The target was an anti-sigma factor antagonist from Streptomycetaceae.

Target sequence: MALRVNEGDQDGWAVIQVSGEMDLVTSPVLRQRVHEAVADGRRRLVVDLSEVLFCDSSGVGVLIATRRLIRSCQGELRLILPAQGAEDGSHVNRVLAALGVRRLFSVYADVDTAVLDSVPPLSA

Starting binder sequence: SLMERIVRDFDRFFEGQLPFLQLFKDAARSDATSDDTLEDMRERIMDAFQGFLEELARKYGPEALTDEVRRFLGRYFTAKLIEFLDAPN

Here is the predicted structure of the unmutated complex.
């Protein structure tokens, strides 16, 4: 039910790790943390959703808004999605696919690969 | 009950969105539609839902929109969206 947002730095990337449920009540927390990172001058951002159990349309809206904000400052956004084998993890992937937004994001297997310039994003 | 009225109001709201949701569905399945156009349409869908929540607050009072009600409606809206968008034409 609760959303947790942890912030870090790895290899020059701001890393925002999200766990719990992204819904209408909780997703503004993520929006605020992304705004703060950008206000602090961060332009290379990894958003790690690997521990997100649920995401509704409000959560997707925050991800889209994050992408727009990072693009407006000529930054780069990289995304980690939950593993599709996890029982509830497939929900996040299904919501992104149904709303046609998966292809908008550069998705990586984990943070370690996301911060390496030599590893390409996963195919949609 | 109040929840039954809220669900009925939501169903009417969602029914009113169906013509636009059909336009979005067709656009999303077309190779000719730009990503910017799809993003604008998604934003309009989300804005409409926010407007619905604001109307509920005006109609029933802001205290009626507890966190539990807002979470339920967000889940219900998402389920209805996925159901409609995944359905064949």
């Amino acid at each position: 039910m609760a959303l947790r947002v942890n912030e870090g730095d790895q290899d020059g990337w701001a890393v925002i790790q999200v766990s719990g449920e992204m819904d209408l009540v909780t997703s503004p927390v993520l929006r605020q943390r992304v705004h703060e990172a950008v206000a602090d001058g961060r332009r290379r951002l990894v958003v790690d959703l690997s521990e997100v159990l649920f995401c509704d349309s409000s959560g997707v809206g925050v991800l889209i808004a994050t992408r727009r904000l990072i693009r407006s400052c000529q930054g780069e956004l990289r995304l980690i999605l939950p593993a599709q084998g996890a029982e509830d993890g497939s929900h996040v992937n299904r919501v992104l696919a149904a709303l046609g937004v998966r292809r908008l994001f550069s998705v990586y297997a984990d943070v370690d690969t996301a911060v390496l310039d030599s590893v390409p994003p996963l195919s949609a | 009950s109040l929840m039954e009225r809220i669900v009925r109001d939501f169903d009417r709201f969602f029914e009113g969105q169906l013509p636009f949701l059909q336009l979005f569905k067709d656009a999303a399945r077309s190779d000719a539609t730009s990503d910017d156009t799809l993003e604008d349409m998604r934003e309009r869908i989300m804005d409409a839902f926010q407007g619905f929540l604001e109307e509920l607050a005006r109609k029933y009072g802001p205290e009626a929109l507890t966190d539990e009600v807002r979470r339920f409606l967000g889940r219900y809206f998402t389920a209805k969206l996925i159901e409609f968008l995944d359905a064949p034409n």

All structures and binding effects described here were predicted computationally, and none was measured in an experiment.

## Mutant 1

F24L/L53K/R75Y ranked far lower than the starting binder, which remained the parent sequence. In the parent, binder Phe24 and Leu53 lay against target Leu99 and Leu24, respectively, while binder Arg75 formed a salt bridge with target Glu21 and rested on Phe54. The mutant could not be placed reliably on the target. Removing a charge pair and putting lysine beside a hydrophobic residue were both plausible causes.

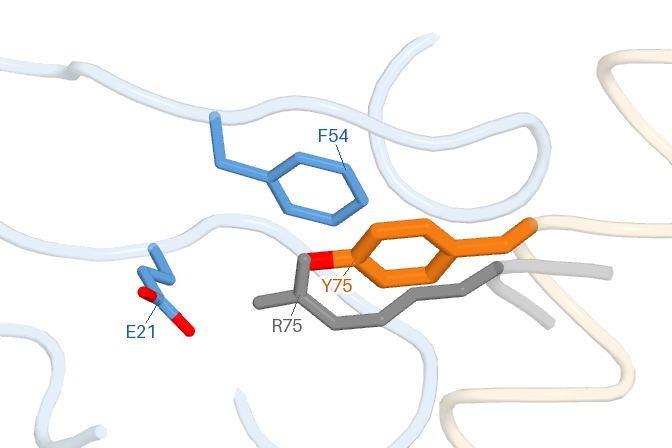
R75Y with target Glu21 and Phe54, showing the old side chain in gray, the new one in orange and target residues in blue. The close-ups each come from a single predicted structure, whose polar contacts are dashed; the text counts only contacts that most of the models share.

## Mutant 2

E39Q/D67P gave a predicted loss. Binder Glu39, in helix 2, had paired with target Arg67 and Arg68 and touched Leu104, and binder Asp67, in helix 3, had contacted target Val25. No dependable model of the complex emerged. Proline, which lacks a backbone amide hydrogen, may have disturbed helix 3, although neither replacement was tested alone.

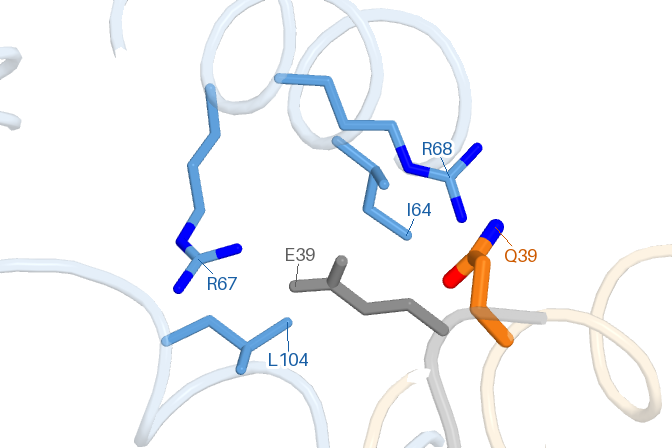
E39Q with target Ile64, Arg67, Arg68 and Leu104.

## Mutant 3

The single replacement L85P ranked lower than the parent sequence. Leu85, in binder helix 3, had made a hydrophobic contact with target Leu99, and the mutant's binding mode was uncertain. Distortion of the helix by proline may have mattered more than removal of the leucine side chain.

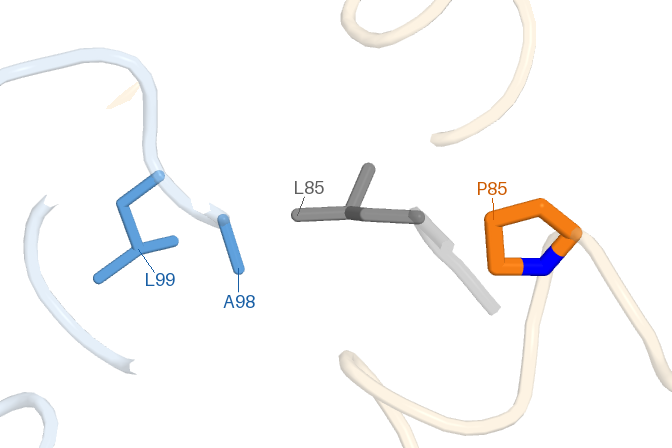
L85P, superimposed on the parent's pose, with target Ala98 and Leu99.

## Mutant 4

L53M/F77M left the ranking essentially unchanged and was not retained. Binder Leu53 and Phe77 had sat against target Leu24 and Ser57, respectively, whereas the methionines only grazed those residues. Elsewhere, the backbone of binder Thr33 gained a hydrogen bond to target Arg103, and binder Leu81 met target Leu99. These additions may have offset the looser packing.

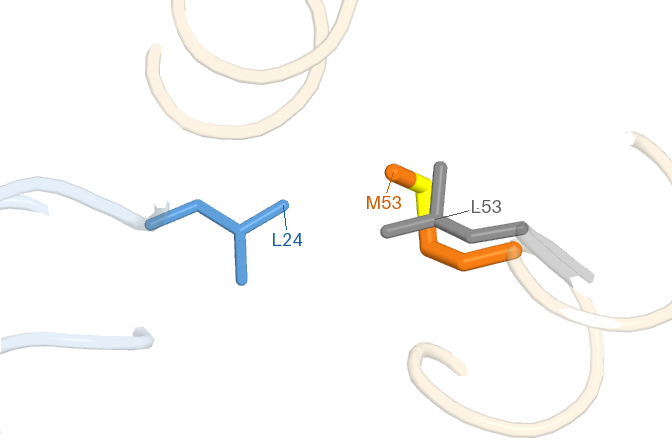
L53M with target Leu24.

## Mutant 5

A large predicted loss followed M46R/R75V. Met46, in binder helix 2, had contacted target Ser57, and binder Arg75 had engaged target Glu21 and Phe54. The new contacts could not be assigned with confidence. Valine could not have kept the salt bridge, and arginine at position 46 may have brought an unpaired charge into the interface.

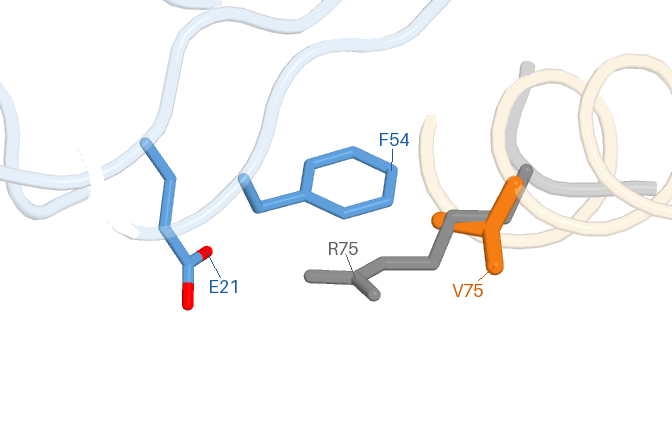
R75V with target Glu21 and Phe54.

## Mutant 6

L53F/R75L ranked lower. It enlarged the binder side chain facing target Leu24 and again removed the positive charge facing target Glu21, and the resulting complex was poorly defined. The outcome was consistent with a preference for arginine at binder position 75, though crowding by the new phenylalanine could also have contributed.

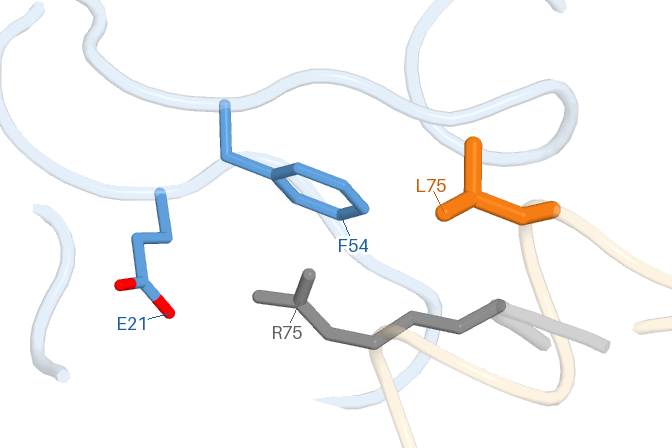
R75L with target Glu21 and Phe54.

## Mutant 7

R70P produced a predicted loss. Binder Arg70 had leaned on target Leu24, a contact suited to the aliphatic part of its side chain. The mutant had no reliable orientation on the target. Proline probably both removed this packing and strained helix 3, just ahead of the salt bridges made by binder Arg71 and Arg75.

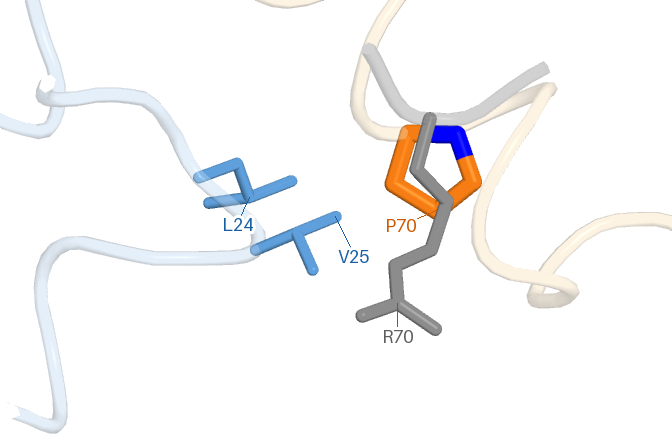
R70P with target Leu24 and Val25.

## Mutant 8

E39Q/L85A ranked far higher and became the parent sequence. Binder Glu39 had formed salt bridges with target Arg67 and Arg68. Gln39 instead hydrogen-bonded to target Arg67 and the backbone of Ile64, and lay against Ile64 and Arg68. Unlike a carboxylate, its amide can donate as well as accept hydrogen bonds, which may have suited this target helix. Binder Ala85 gave up the leucine's contact with target Leu99 and only brushed Ala98.

The backbones of binder Ser30 and Thr33 also gained hydrogen bonds to target Arg103, and binder Phe24 reached target Gly100. Binder Arg42 lost its hydrogen bond to that glycine, and binder Phe77 and Thr78 drew back from target Ser57 and Val95, respectively. The gain could not be assigned to either replacement, but it suggested that D67P had been the liability in mutant 2.

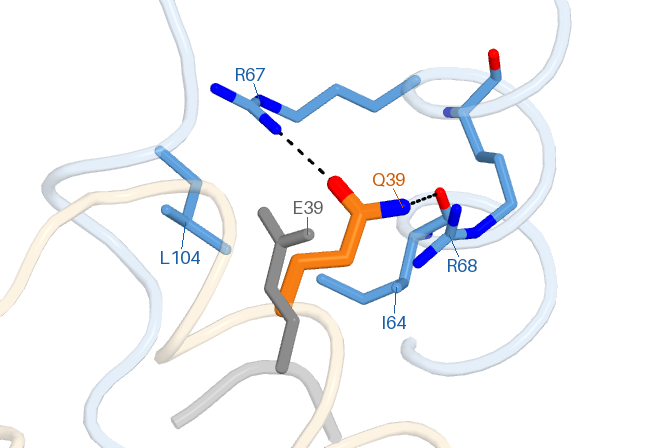
E39Q with target Ile64, Arg67, Arg68 and Leu104.

## Mutant 9

Relative to the new parent sequence, D35N/R75M/L81I ranked lower. Binder Asp35 had formed salt bridges with target Arg67 and Arg103, whereas Asn35 offered a hydrogen bond to Arg103 while still touching Leu104. Binder Met75 stayed against target Phe54 but could not pair with Glu21, and binder Ile81 contacted target Leu99 as leucine had. Since the packing survived, the missing charge pairs were the likeliest explanation.

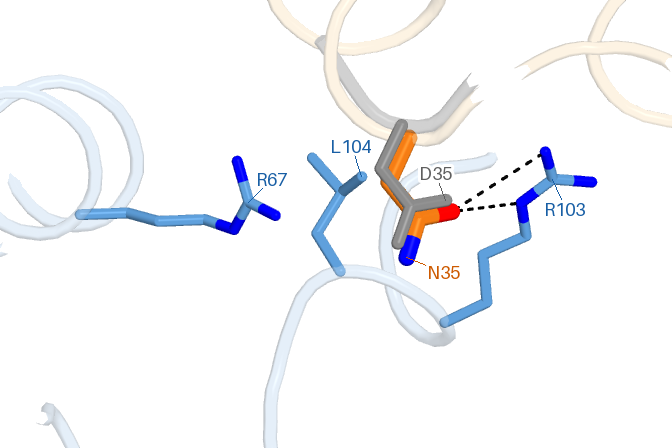
D35N with target Arg67, Arg103 and Leu104.

## Mutant 10

L38K alone caused a large predicted loss. Leu38, in binder helix 2, had nestled against target Arg103 and Leu104, and no trustworthy complex was obtained with lysine. A positive charge was probably doubly unsuitable here, lying beside both an arginine and a hydrophobic side chain.

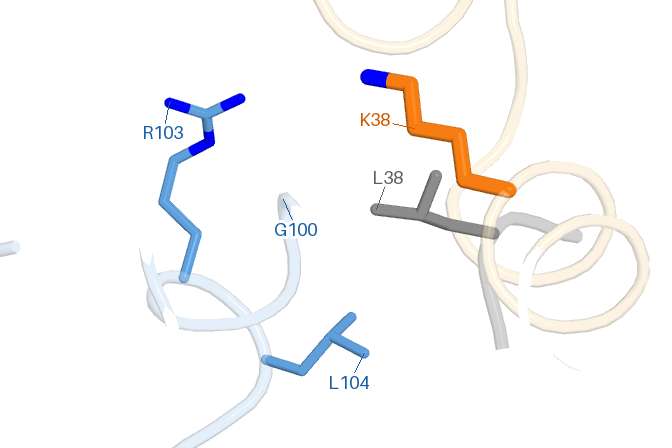
L38K with target Gly100, Arg103 and Leu104.

## Mutant 11

F13W/D67P/A85L ranked far lower. Binder position 13 made no persistent target contact with either side chain. Binder Pro67 kept little of the aspartate's contact with target Val25, while binder Leu85 pressed more closely on target Ala98 than alanine had, and binder Ile82 gained contact with target Val95. However, the hydrogen bonds from binder Ser30 and Thr33 to target Arg103 disappeared, as did the contact of binder Phe24 with target Gly100. The proline or the bulkier residue at position 85 may have shifted the binder, though an effect of tryptophan on its fold was not excluded.

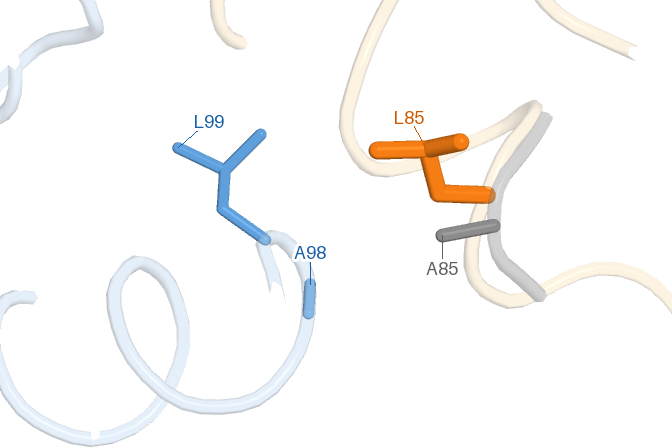
A85L with target Ala98 and Leu99.

## Mutant 12

F24Y/D31P/F77H gave a predicted gain and was carried forward. Where binder Phe24 had simply rested on target Leu99 and Gly100, Tyr24 hydrogen-bonded to their backbone. Binder His77 hydrogen-bonded to target Ser57, which phenylalanine had scarcely reached, and binder Gln39 added packing against target Arg67. Position 31, in a binder loop, had no lasting target contact before or after. Matching polar target groups with polar aromatic side chains plausibly helped, but the replacements were not separated.

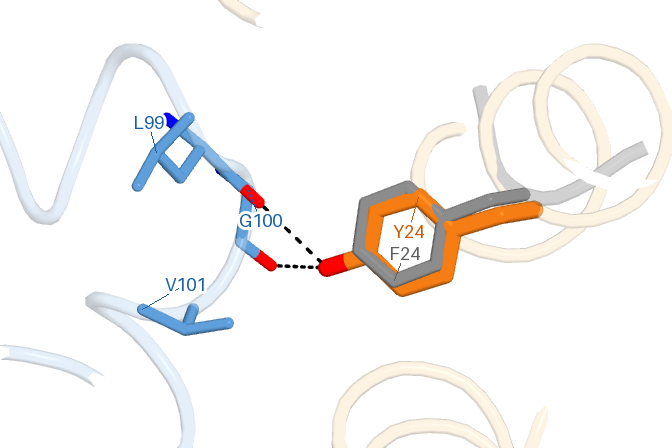
F24Y with target Leu99, Gly100 and Val101.

## Mutant 13

Y24F/D36L/E43R ranked far below the updated parent sequence. The replacements removed the hydroxyl of binder Tyr24, the salt bridges from binder Asp36 to target Arg67 and Arg71, and that from binder Glu43 to target Arg68. The mutant's placement was too uncertain to define new contacts. Removing one negative charge and reversing another probably made helix 2 a poor match for this arginine-rich surface.

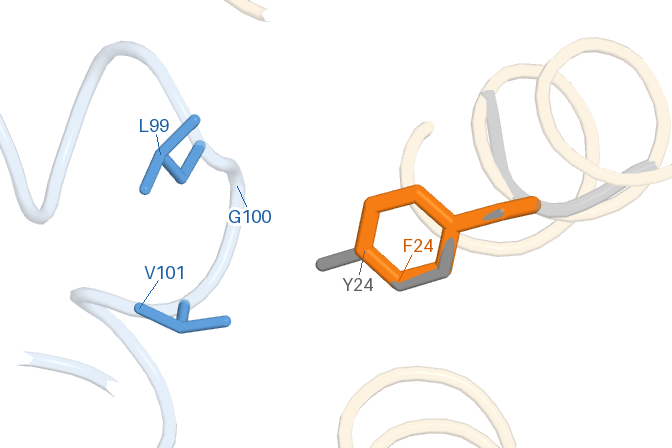
Y24F, superimposed on the parent's pose, with target Leu99, Gly100 and Val101.

## Mutant 14

The predicted loss for Q39Y/D67F was large. Binder Tyr39 lay against target Ile64 and Arg68 but lacked the glutamine's hydrogen bonds to Ile64 and Arg67. Binder Phe67 retained contact with target Val25. Binder Tyr24 and Ala85 gained packing against target Leu99 and Ala98, but Tyr24 lost its bond to target Gly100, and binder Asp35 and Asp36 lost salt bridges to target Arg103 and Arg71, respectively. The bulky ring at position 39 may have displaced the neighboring polar network.

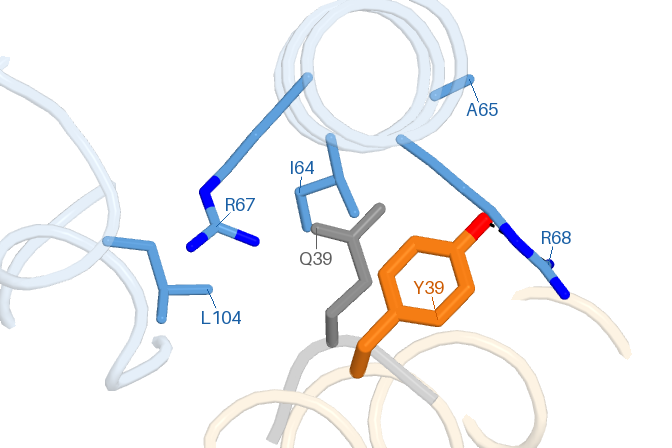
Q39Y with target Ile64, Ala65, Arg67, Arg68 and Leu104.

## Mutant 15

E4D/Y24F/G74A ranked far lower. Binder position 4 had no stable target contact in either form. Binder Phe24 touched target Leu99 but could not make the tyrosine's hydrogen bonds. Binder Gly74 had lightly contacted target Asp56 and Ser57, whereas Ala74 met target Leu24. At the same time, binder Leu53 lost contact with that leucine, and binder His77 lost its bond to target Ser57. The added methyl group may have acted as a wedge, but its effect could not be distinguished from that of the missing hydroxyl.

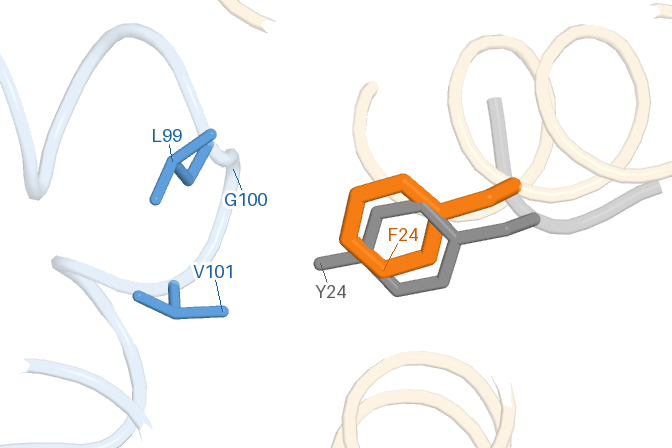
Y24F with target Leu99, Gly100 and Val101.

## Mutant 16

R42F ranked higher and became the parent sequence. Binder Arg42 had lain against target Ile64, Leu99 and Val101 and hydrogen-bonded to the Leu99 backbone. Phe42 gave up that bond but extended the packing to target Val60. Binder Met46 and Phe49 also gained contacts with target Ser58 and Leu24, respectively. In exchange, binder Tyr24 lost its bond to target Gly100, and binder Gln39 lost its bond to target Ile64 and its packing against Arg67. The fit of an aromatic ring to this hydrophobic patch apparently outweighed those costs.

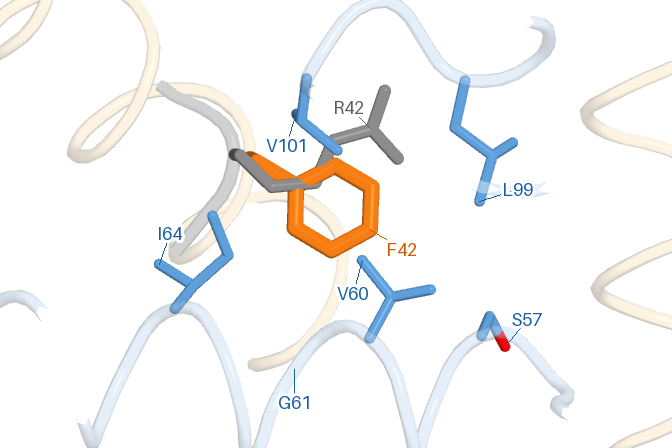
R42F with target Ser57, Val60, Gly61, Ile64, Leu99 and Val101.

## Mutant 17

M46T ranked about level with the parent sequence and was not adopted. Binder Met46 had rested against target Ser57 and Ser58, while the shorter threonine only skimmed Ser57 and Gly61. The methionine's packing therefore seemed to contribute little.

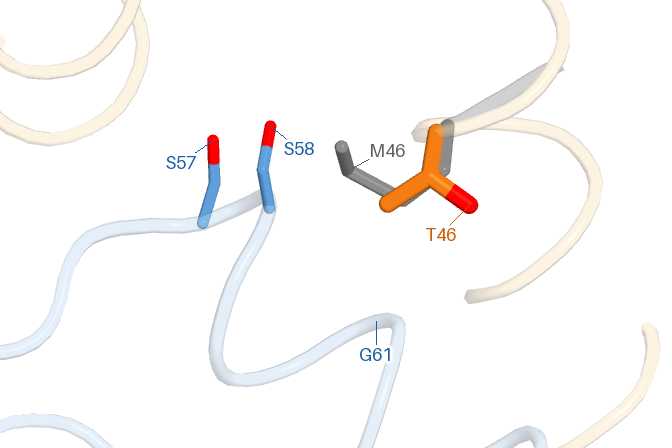
M46T with target Ser57, Ser58 and Gly61.

## Final sequence and interface preferences

The best design carried F24Y/D31P/E39Q/R42F/F77H/L85A, accumulated from mutants 8, 12 and 16. It ranked far higher than the starting binder, and its interface was predicted with confidence.

Final binder sequence: SLMERIVRDFDRFFEGQLPFLQLYKDAARSPATSDDTLQDMFERIMDAFQGFLEELARKYGPEALTDEVRRFLGRYHTAKLIEFADAPN

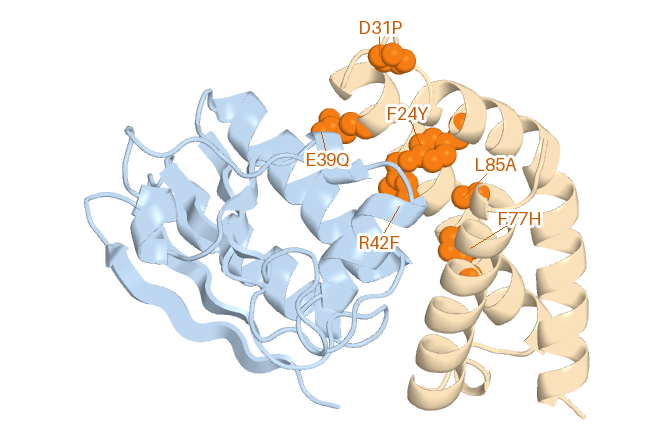
The whole final complex, with the target in pale blue, the binder in pale orange and side chains that differ from the start as orange spheres.

On binder helix 2, the predictions favored acidic residues at positions 35, 36, 40 and 43, facing target Arg67, Arg68, Arg71 and Arg103, with a neutral glutamine at 39. They also favored hydrophobic side chains among these charges: leucine at 38 against target Arg103 and Leu104, and phenylalanine at 42 against target Val60, Ile64, Leu99 and Val101. Both hydrophobic preferences were supported by single replacements, whereas most others were inferred from combined ones or from contacts alone.

Elsewhere, the higher-ranked designs used polar aromatics, with binder Tyr24 bonding to the target Leu99 backbone and binder His77 joining Thr78 at target Ser57. They kept binder Arg71 and Arg75 opposite target Asp23 and Glu21, surrounded target Leu24 with binder Phe49, Leu53 and Arg70, and had small residues at binder positions 74 and 85. The predictions argued against proline in helix 3, lysine at 38 and, less directly, a bulky ring at 39, added positive charge along the contact face of helix 2, and removal of the charges at 35, 36 or 75.